The target is a bacterial four helix bundle protein.

Target sequence: MAIMTHKSLKVWQNAIRFVVDIYRITQSFSDEEKYGITSQMCRAAVSIPSNIAEGYGRLYEKEIIRFLYIALGSASELETLLIVSSELKFIDELKFDELKDKNIEIIKMLSGLIRSIDNKNDSKDKEIL

Starting binder sequence: SLTEKEAKERLEKIAKDLEDAGEHEMLEVYQLIYDIVEEYGERFLPIAEVAIKFFEVMVKLAQ

The predicted pose of the binder on its target:
Amino acid sequence: MAIMTHKSLKVWQNAIRFVVDIYRITQSFSDEEKYGITSQMCRAAVSIPSNIAEGYGRLYEKEIIRFLYIALGSASELETLLIVSSELKFIDELKFDELKDKNIEIIKMLSGLIRSIDNKNDSKDKEIL
Amino acid sequence: SLTEKEAKERLEKIAKDLEDAGEHEMLEVYQLIYDIVEEYGERFLPIAEVAIKFFEVMVKLAQ
Repeated sequence: MAIMTHKSLKVWQNAIRFVVDIYRITQSFSDEEKYGITSQMCRAAVSIPSNIAEGYGRLYEKEIIRFLYIALGSASELETLLIVSSELKFIDELKFDELKDKNIEIIKMLSGLIRSIDNKNDSKDKEIL
Repeated sequence: SLTEKEAKERLEKIAKDLEDAGEHEMLEVYQLIYDIVEEYGERFLPIAEVAIKFFEVMVKLAQ
């Protein structure tokens, strides 16, 4: 549990900053877009740090990992919604690339966190910090 | 659900607890969330709720 504090904080911080980015970009979507894709994008974005926090409060490693996988699922959903938004021209290509890269970074950080927890029977601190 | 006033009050208490625990890195994130709630208000309350939950867990573990 204590081993995860620094890594969990880093990925959570990035996820929170990313939610702000998503809310800001969706503010420019039309009212019709806001009803559909805006709502889904914001929900997916908020789900990432929410599930990180939910897992962090759990006692058992299996529950922690389960919530981190839910966060990964939300990040994958958000990647799809970003692609759709770009293809529909709701966001320009430069902003899409920027947001996509930030989402990929979060996915990599989540995957690394899960691997760190899974490798507890080895010396996990050497691989991840 | 949280009101903007309630969110700010809880965040301010969290900041005091984080400072007492010496959690300076989390204080930077606290400031980010507080500034966003101040600037954007009710639209960002879902983010504030997530942040408050996480900060409360972190403060508890630091004790």

All structures and outcomes below are computational predictions, and none comes from an assay.

## Design 1

Binding is evaluated for Glu25Lys+Leu32Pro+Phe55Ile, which is predicted to hurt it. In the starting binder, Glu25 forms a salt bridge with target Lys10, while Leu32 and Phe55 meet target Arg17 and Trp12, respectively. The variant cannot be placed reliably on the target. Charge reversal and a proline within helix 2 are plausible, unseparated causes.

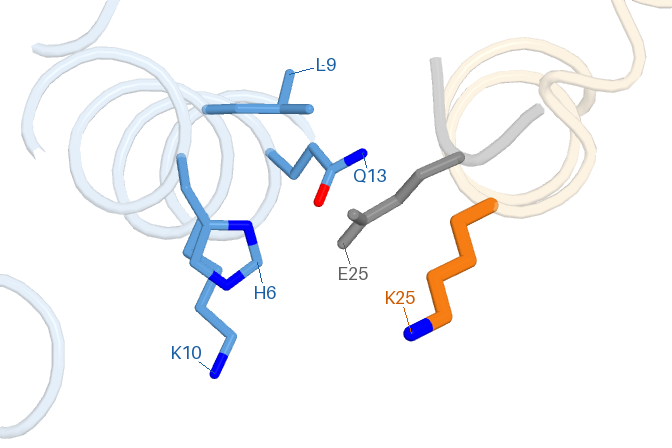
Glu25Lys near target Leu9, Lys10 and Gln13, with the old side chain gray, the new one orange and target residues blue. Here and below, any dashes link polar atoms that lie close in one sampled model; the text follows the consensus of the predictions, so the two can differ.

## Design 2

Applied to the parent sequence, still the starting binder, Tyr40Phe is predicted to be binding-neutral. Removing the hydroxyl exchanges a hydrogen bond to target Arg24 for packing against target Arg24 and Gln27, apparently an even trade.

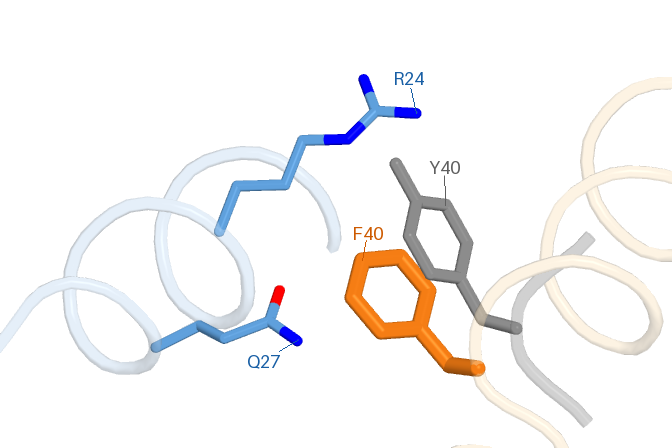
Tyr40Phe beside target Arg24 and Gln27.

## Design 3

Glu25Asp+Arg43Lys+Leu61Lys may leave the binder about as potent as the parent sequence in modelled binding. Asp25 loses the salt bridge to target Lys10, and Lys43 lacks arginine's hydrogen bonds to target Tyr23 and Thr26. A new hydrogen bond from Lys61 to the backbone of target Tyr56 may compensate.

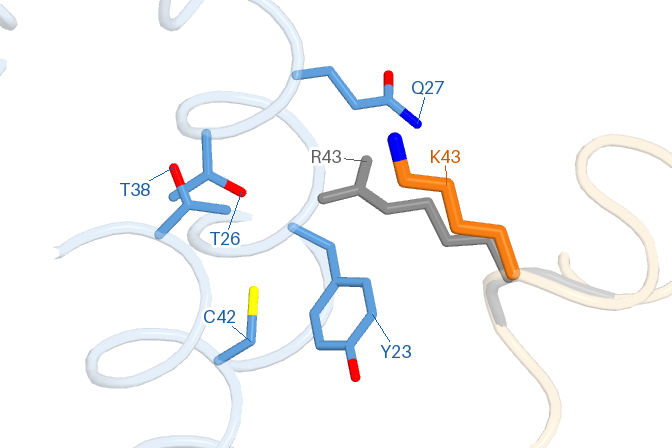
Arg43Lys near target Tyr23, Thr26 and Gln27.

## Design 4

With Ile47Val, the binder's predicted hold is neither tighter nor looser. Both side chains reach target Val19 and Tyr23 from helix 3, so isoleucine's extra carbon seems dispensable in this background.

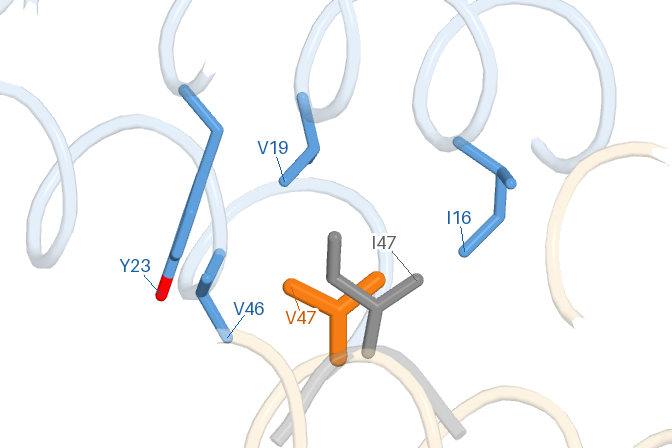
Ile47Val among target Ile16, Val19, Tyr23 and Val46.

## Design 5

Ile36Ser, compared with the parent sequence, produces tighter predicted binding. This helix 2 position goes from resting on target Val20 to merely grazing it. Binder Leu32, Ile47 and Met58 gain contacts with target Val20, Val46 and Leu9, respectively, although other packing is lost. The smaller residue may let the helices settle differently. The edit is carried forward.

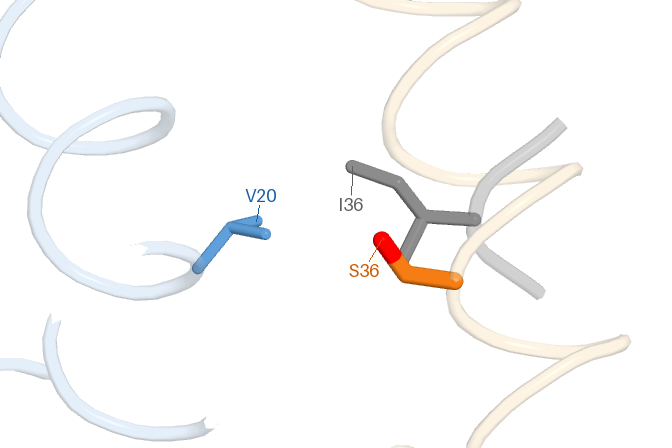
Ile36Ser beside target Val20.

## Design 6

Under Leu61Val, predicted binding is far better. Leucine in helix 3 only brushes target Tyr56, whereas the shorter, β-branched valine sits against it, suggesting a better fit to the aromatic side chain. Binder Tyr30 also replaces Phe55 as a partner of target Trp12. The edit joins Ile36Ser in the parent sequence.

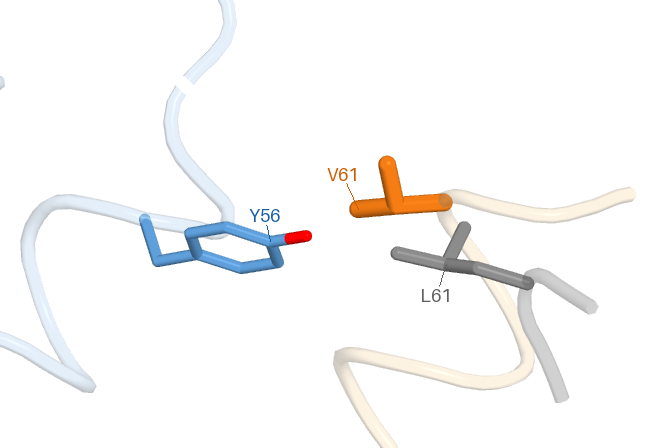
Leu61Val beside target Tyr56.

## Design 7

Binding is evaluated again for Ile47Val, which is now predicted to hurt it greatly. In this parent sequence, Ile47 reaches target Ile16, Val19 and Val46, while valine meets target Val19 and Tyr23. The recently gained contacts of binder Tyr30 and Val61 also disappear. The contrast with design 4 suggests that the edit's effect depends on how the whole binder is seated.

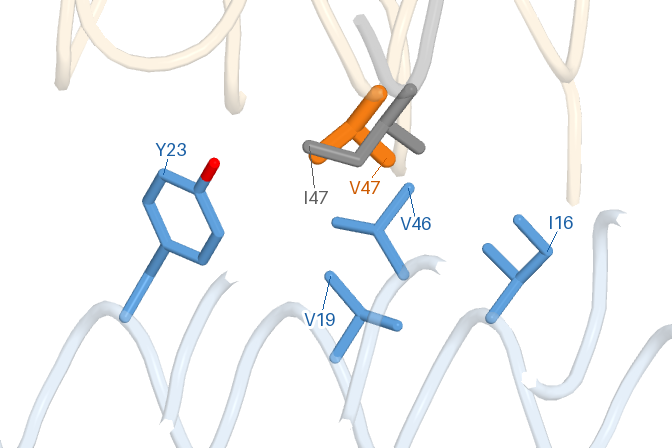
Ile47Val with target Ile16, Val19, Tyr23 and Val46.

## Design 8

Applied to the parent sequence, Arg43Met+Ile47Leu+Phe54Gly strongly disfavors predicted binding. Met43 loses the hydrogen bond to target Tyr23, and Leu47 trades target Ile16 and Val46 for Val20. Gly54 removes a ring that lies among target Leu9, Trp12, Ala53 and Tyr56, probably leaving a cavity and loosening helix 3. The individual costs are unresolved.

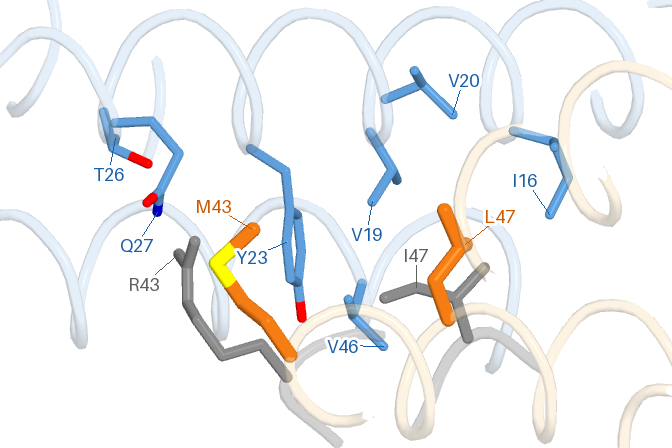
Ile47Leu and Arg43Met near target Val19, Val20, Tyr23 and Gln27.

## Design 9

Met26Phe is expected to render the binder far less potent at binding. Methionine in helix 2 spans target Leu9, Trp12 and Gln13, but phenylalanine misses Trp12, and binder Tyr30 and Val61 lose their contacts too. A rigid ring may fit poorly where a flexible chain can adapt.

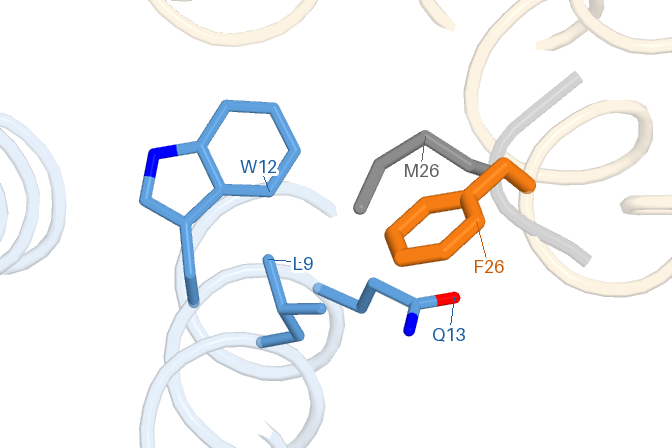
Met26Phe beside target Leu9, Trp12 and Gln13.

## Design 10

With Leu27Ala+Tyr40Phe+Ile47Val, the predicted hold is tighter. Position 27 has no consistent target contact before or after, and Phe40 keeps tyrosine's packing against target Tyr23, Arg24 and Gln27. Val47 exchanges target Ile16 for Tyr23 and, unlike in design 7, retains target Val46. These contacts do not explain the gain, and no single edit can be credited. All three are carried forward.

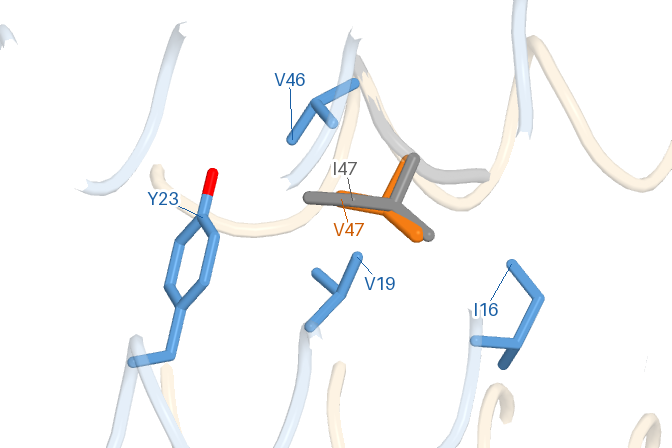
Ile47Val near target Ile16, Val19, Tyr23 and Val46.

## Design 11

Leu32Lys, compared with the new parent sequence, produces roughly equivalent predicted binding. Both residues lie against target Arg17 and Val20, so lysine's aliphatic stem probably substitutes for leucine.

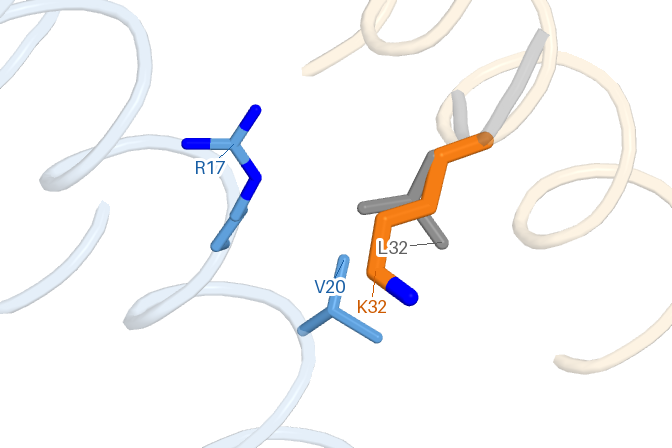
Leu32Lys beside target Arg17 and Val20.

## Design 12

Under Val29Ser+Phe44Ala+Ala51Phe, computed binding is far worse. Val29 covers target Trp12, Gln13 and Ile16, and Phe44 covers target Val19, Val20 and Tyr23, but their replacements make only glancing contact. Phe51 meets target Trp12, as alanine already does. Lost hydrophobic packing and crowding at position 51 could both contribute.

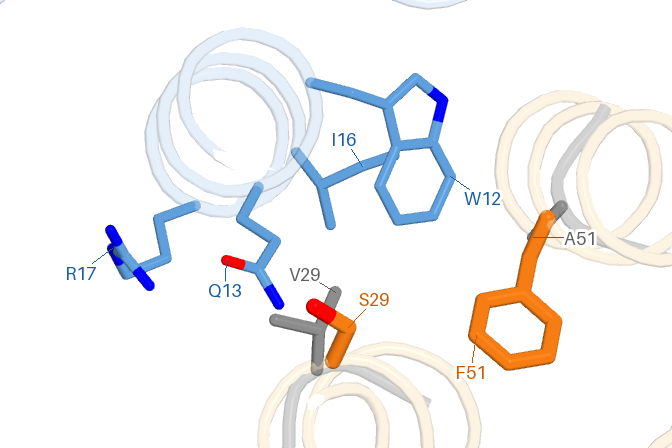
Val29Ser and Ala51Phe near target Trp12, Gln13 and Ile16.

## Design 13

Binding is evaluated for Tyr30Phe, which is predicted neither to help nor to hurt. Either ring leans on target Trp12, suggesting that the hydroxyl adds little.

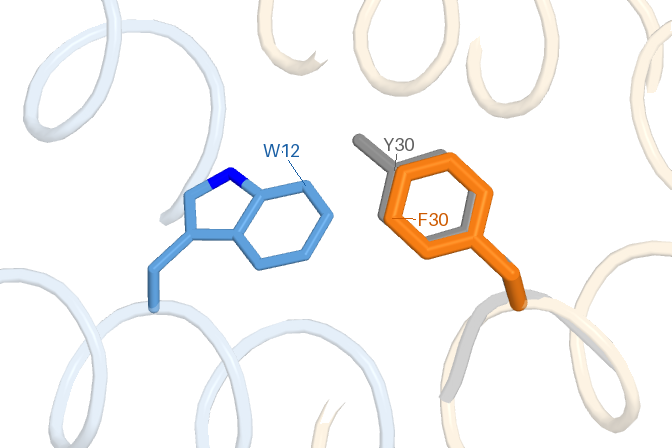
Tyr30Phe beside target Trp12.

## Design 14

Applied to the parent sequence, Val29Ile+Leu32His+Phe40Asp disfavors predicted binding. Ile29 exchanges target Ile16 for Arg17, which His32 no longer reaches. Asp40 gains a salt bridge to target Arg24 and a hydrogen bond to target Gln27, but leaves target Tyr23. The added polar bonds apparently fail to repay the combined loss of packing.

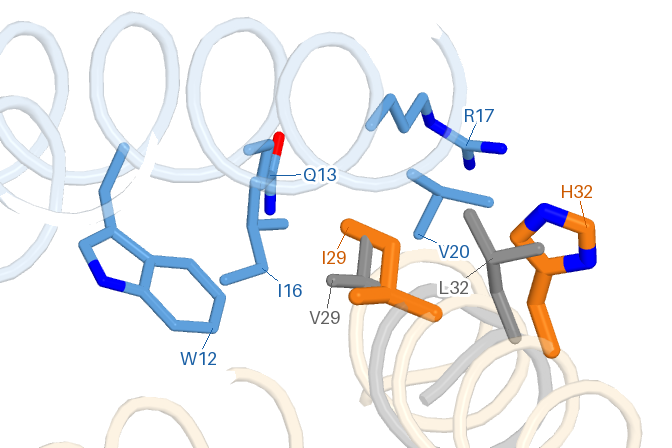
Val29Ile and Leu32His near target Trp12, Ile16, Arg17 and Val20.

## Design 15

Phe44Tyr+Ala51Gln+Val57Arg is expected to make the binder much less potent at binding. Tyr44 keeps target Tyr23 but loses Val19 and Val20, while Gln51 shifts from target Trp12 to Ile16. Arg57, replacing a marginal contact, hydrogen-bonds to the backbone of target Ala53. The polar groups at 44 and 51 may suit their nonpolar surroundings poorly, though neither is tested alone.

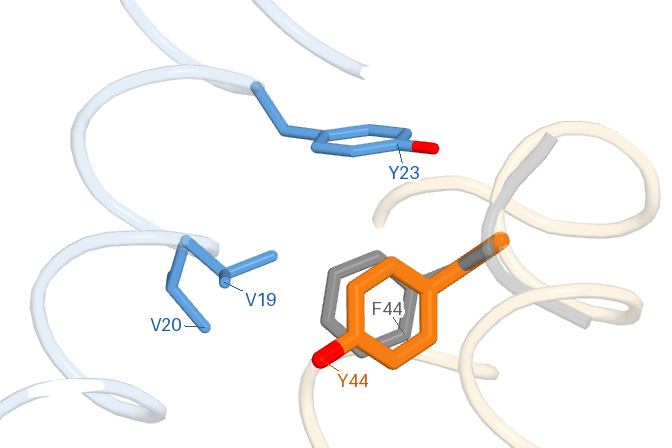
Phe44Tyr beside target Val19, Val20 and Tyr23.

## Design 16

With Met26Leu+Ala51Tyr+Val61Ile, the modelled hold is much looser. Leu26 keeps target Leu9 but lacks methionine's reach to target Trp12 and Gln13. Tyr51 and Ile61 retain their respective partners, target Trp12 and Tyr56. Reduced coverage at 26, added bulk at the other positions, or both may be responsible.

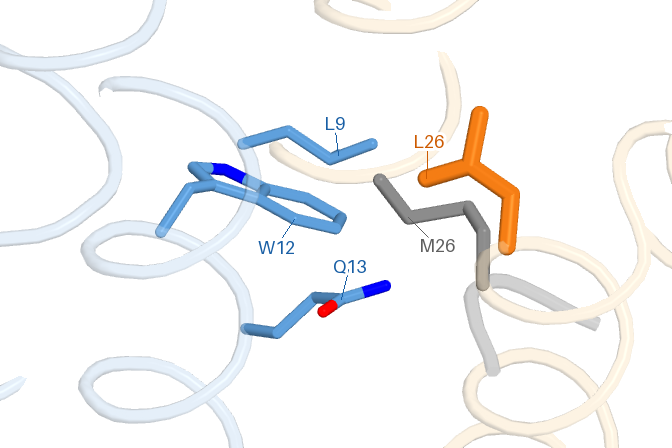
Met26Leu beside target Leu9, Trp12 and Gln13.

## Design 17

Met26Arg+Phe40Tyr+Ala51Val, compared with the parent sequence, produces far looser predicted binding. Arg26 loses target Trp12 and Gln13, Tyr40 keeps phenylalanine's partners, and Val51 adds target Ile16. Binder Tyr30 leaves target Trp12, and Glu39 loses its salt bridge to target Arg24. Disturbed packing around the tryptophan is a plausible cause.

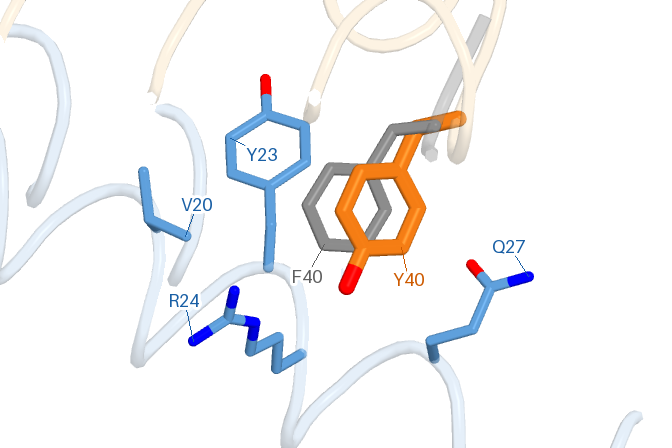
Phe40Tyr near target Tyr23, Arg24 and Gln27.

## What the predictions favor

The best binder is design 10, which carries Leu27Ala+Ile36Ser+Tyr40Phe+Ile47Val+Leu61Val and is predicted to bind far better than the starting binder.

Final binder sequence: SLTEKEAKERLEKIAKDLEDAGEHEMAEVYQLIYDSVEEFGERFLPVAEVAIKFFEVMVKVAQ

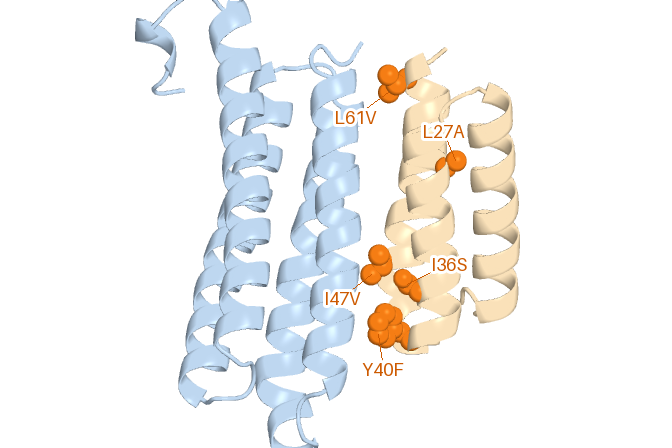
The final complex, with the target pale blue, the binder pale orange and side chains that differ from the start as orange spheres.

The predictions favor a largely hydrophobic face on binder helices 2 and 3. Around target Trp12, they favor flexible Met26, compact Val29, an aromatic ring at 30, small Ala51 and large Phe54. Around target Val19, Val20 and Tyr23, they favor Phe44, an aromatic residue at 40 and a β-branched residue at 47, where the choice of valine or isoleucine depends on the background. The preferences at 29, 44, 51 and 54 rest only on combined edits.

Smaller side chains can improve the modelled fit, as with Ser36 near target Val20 and Val61 against target Tyr56, while position 32 accepts leucine or lysine. Binder Glu25 and Glu39 form salt bridges with target Lys10 and Arg24, but polar bonds appear to be a poor substitute for packing. The predictions argue against replacing Met26 and, less directly, against enlarging Ala51, removing the rings at 40, 44 or 54, or placing proline or glycine in the interface helices.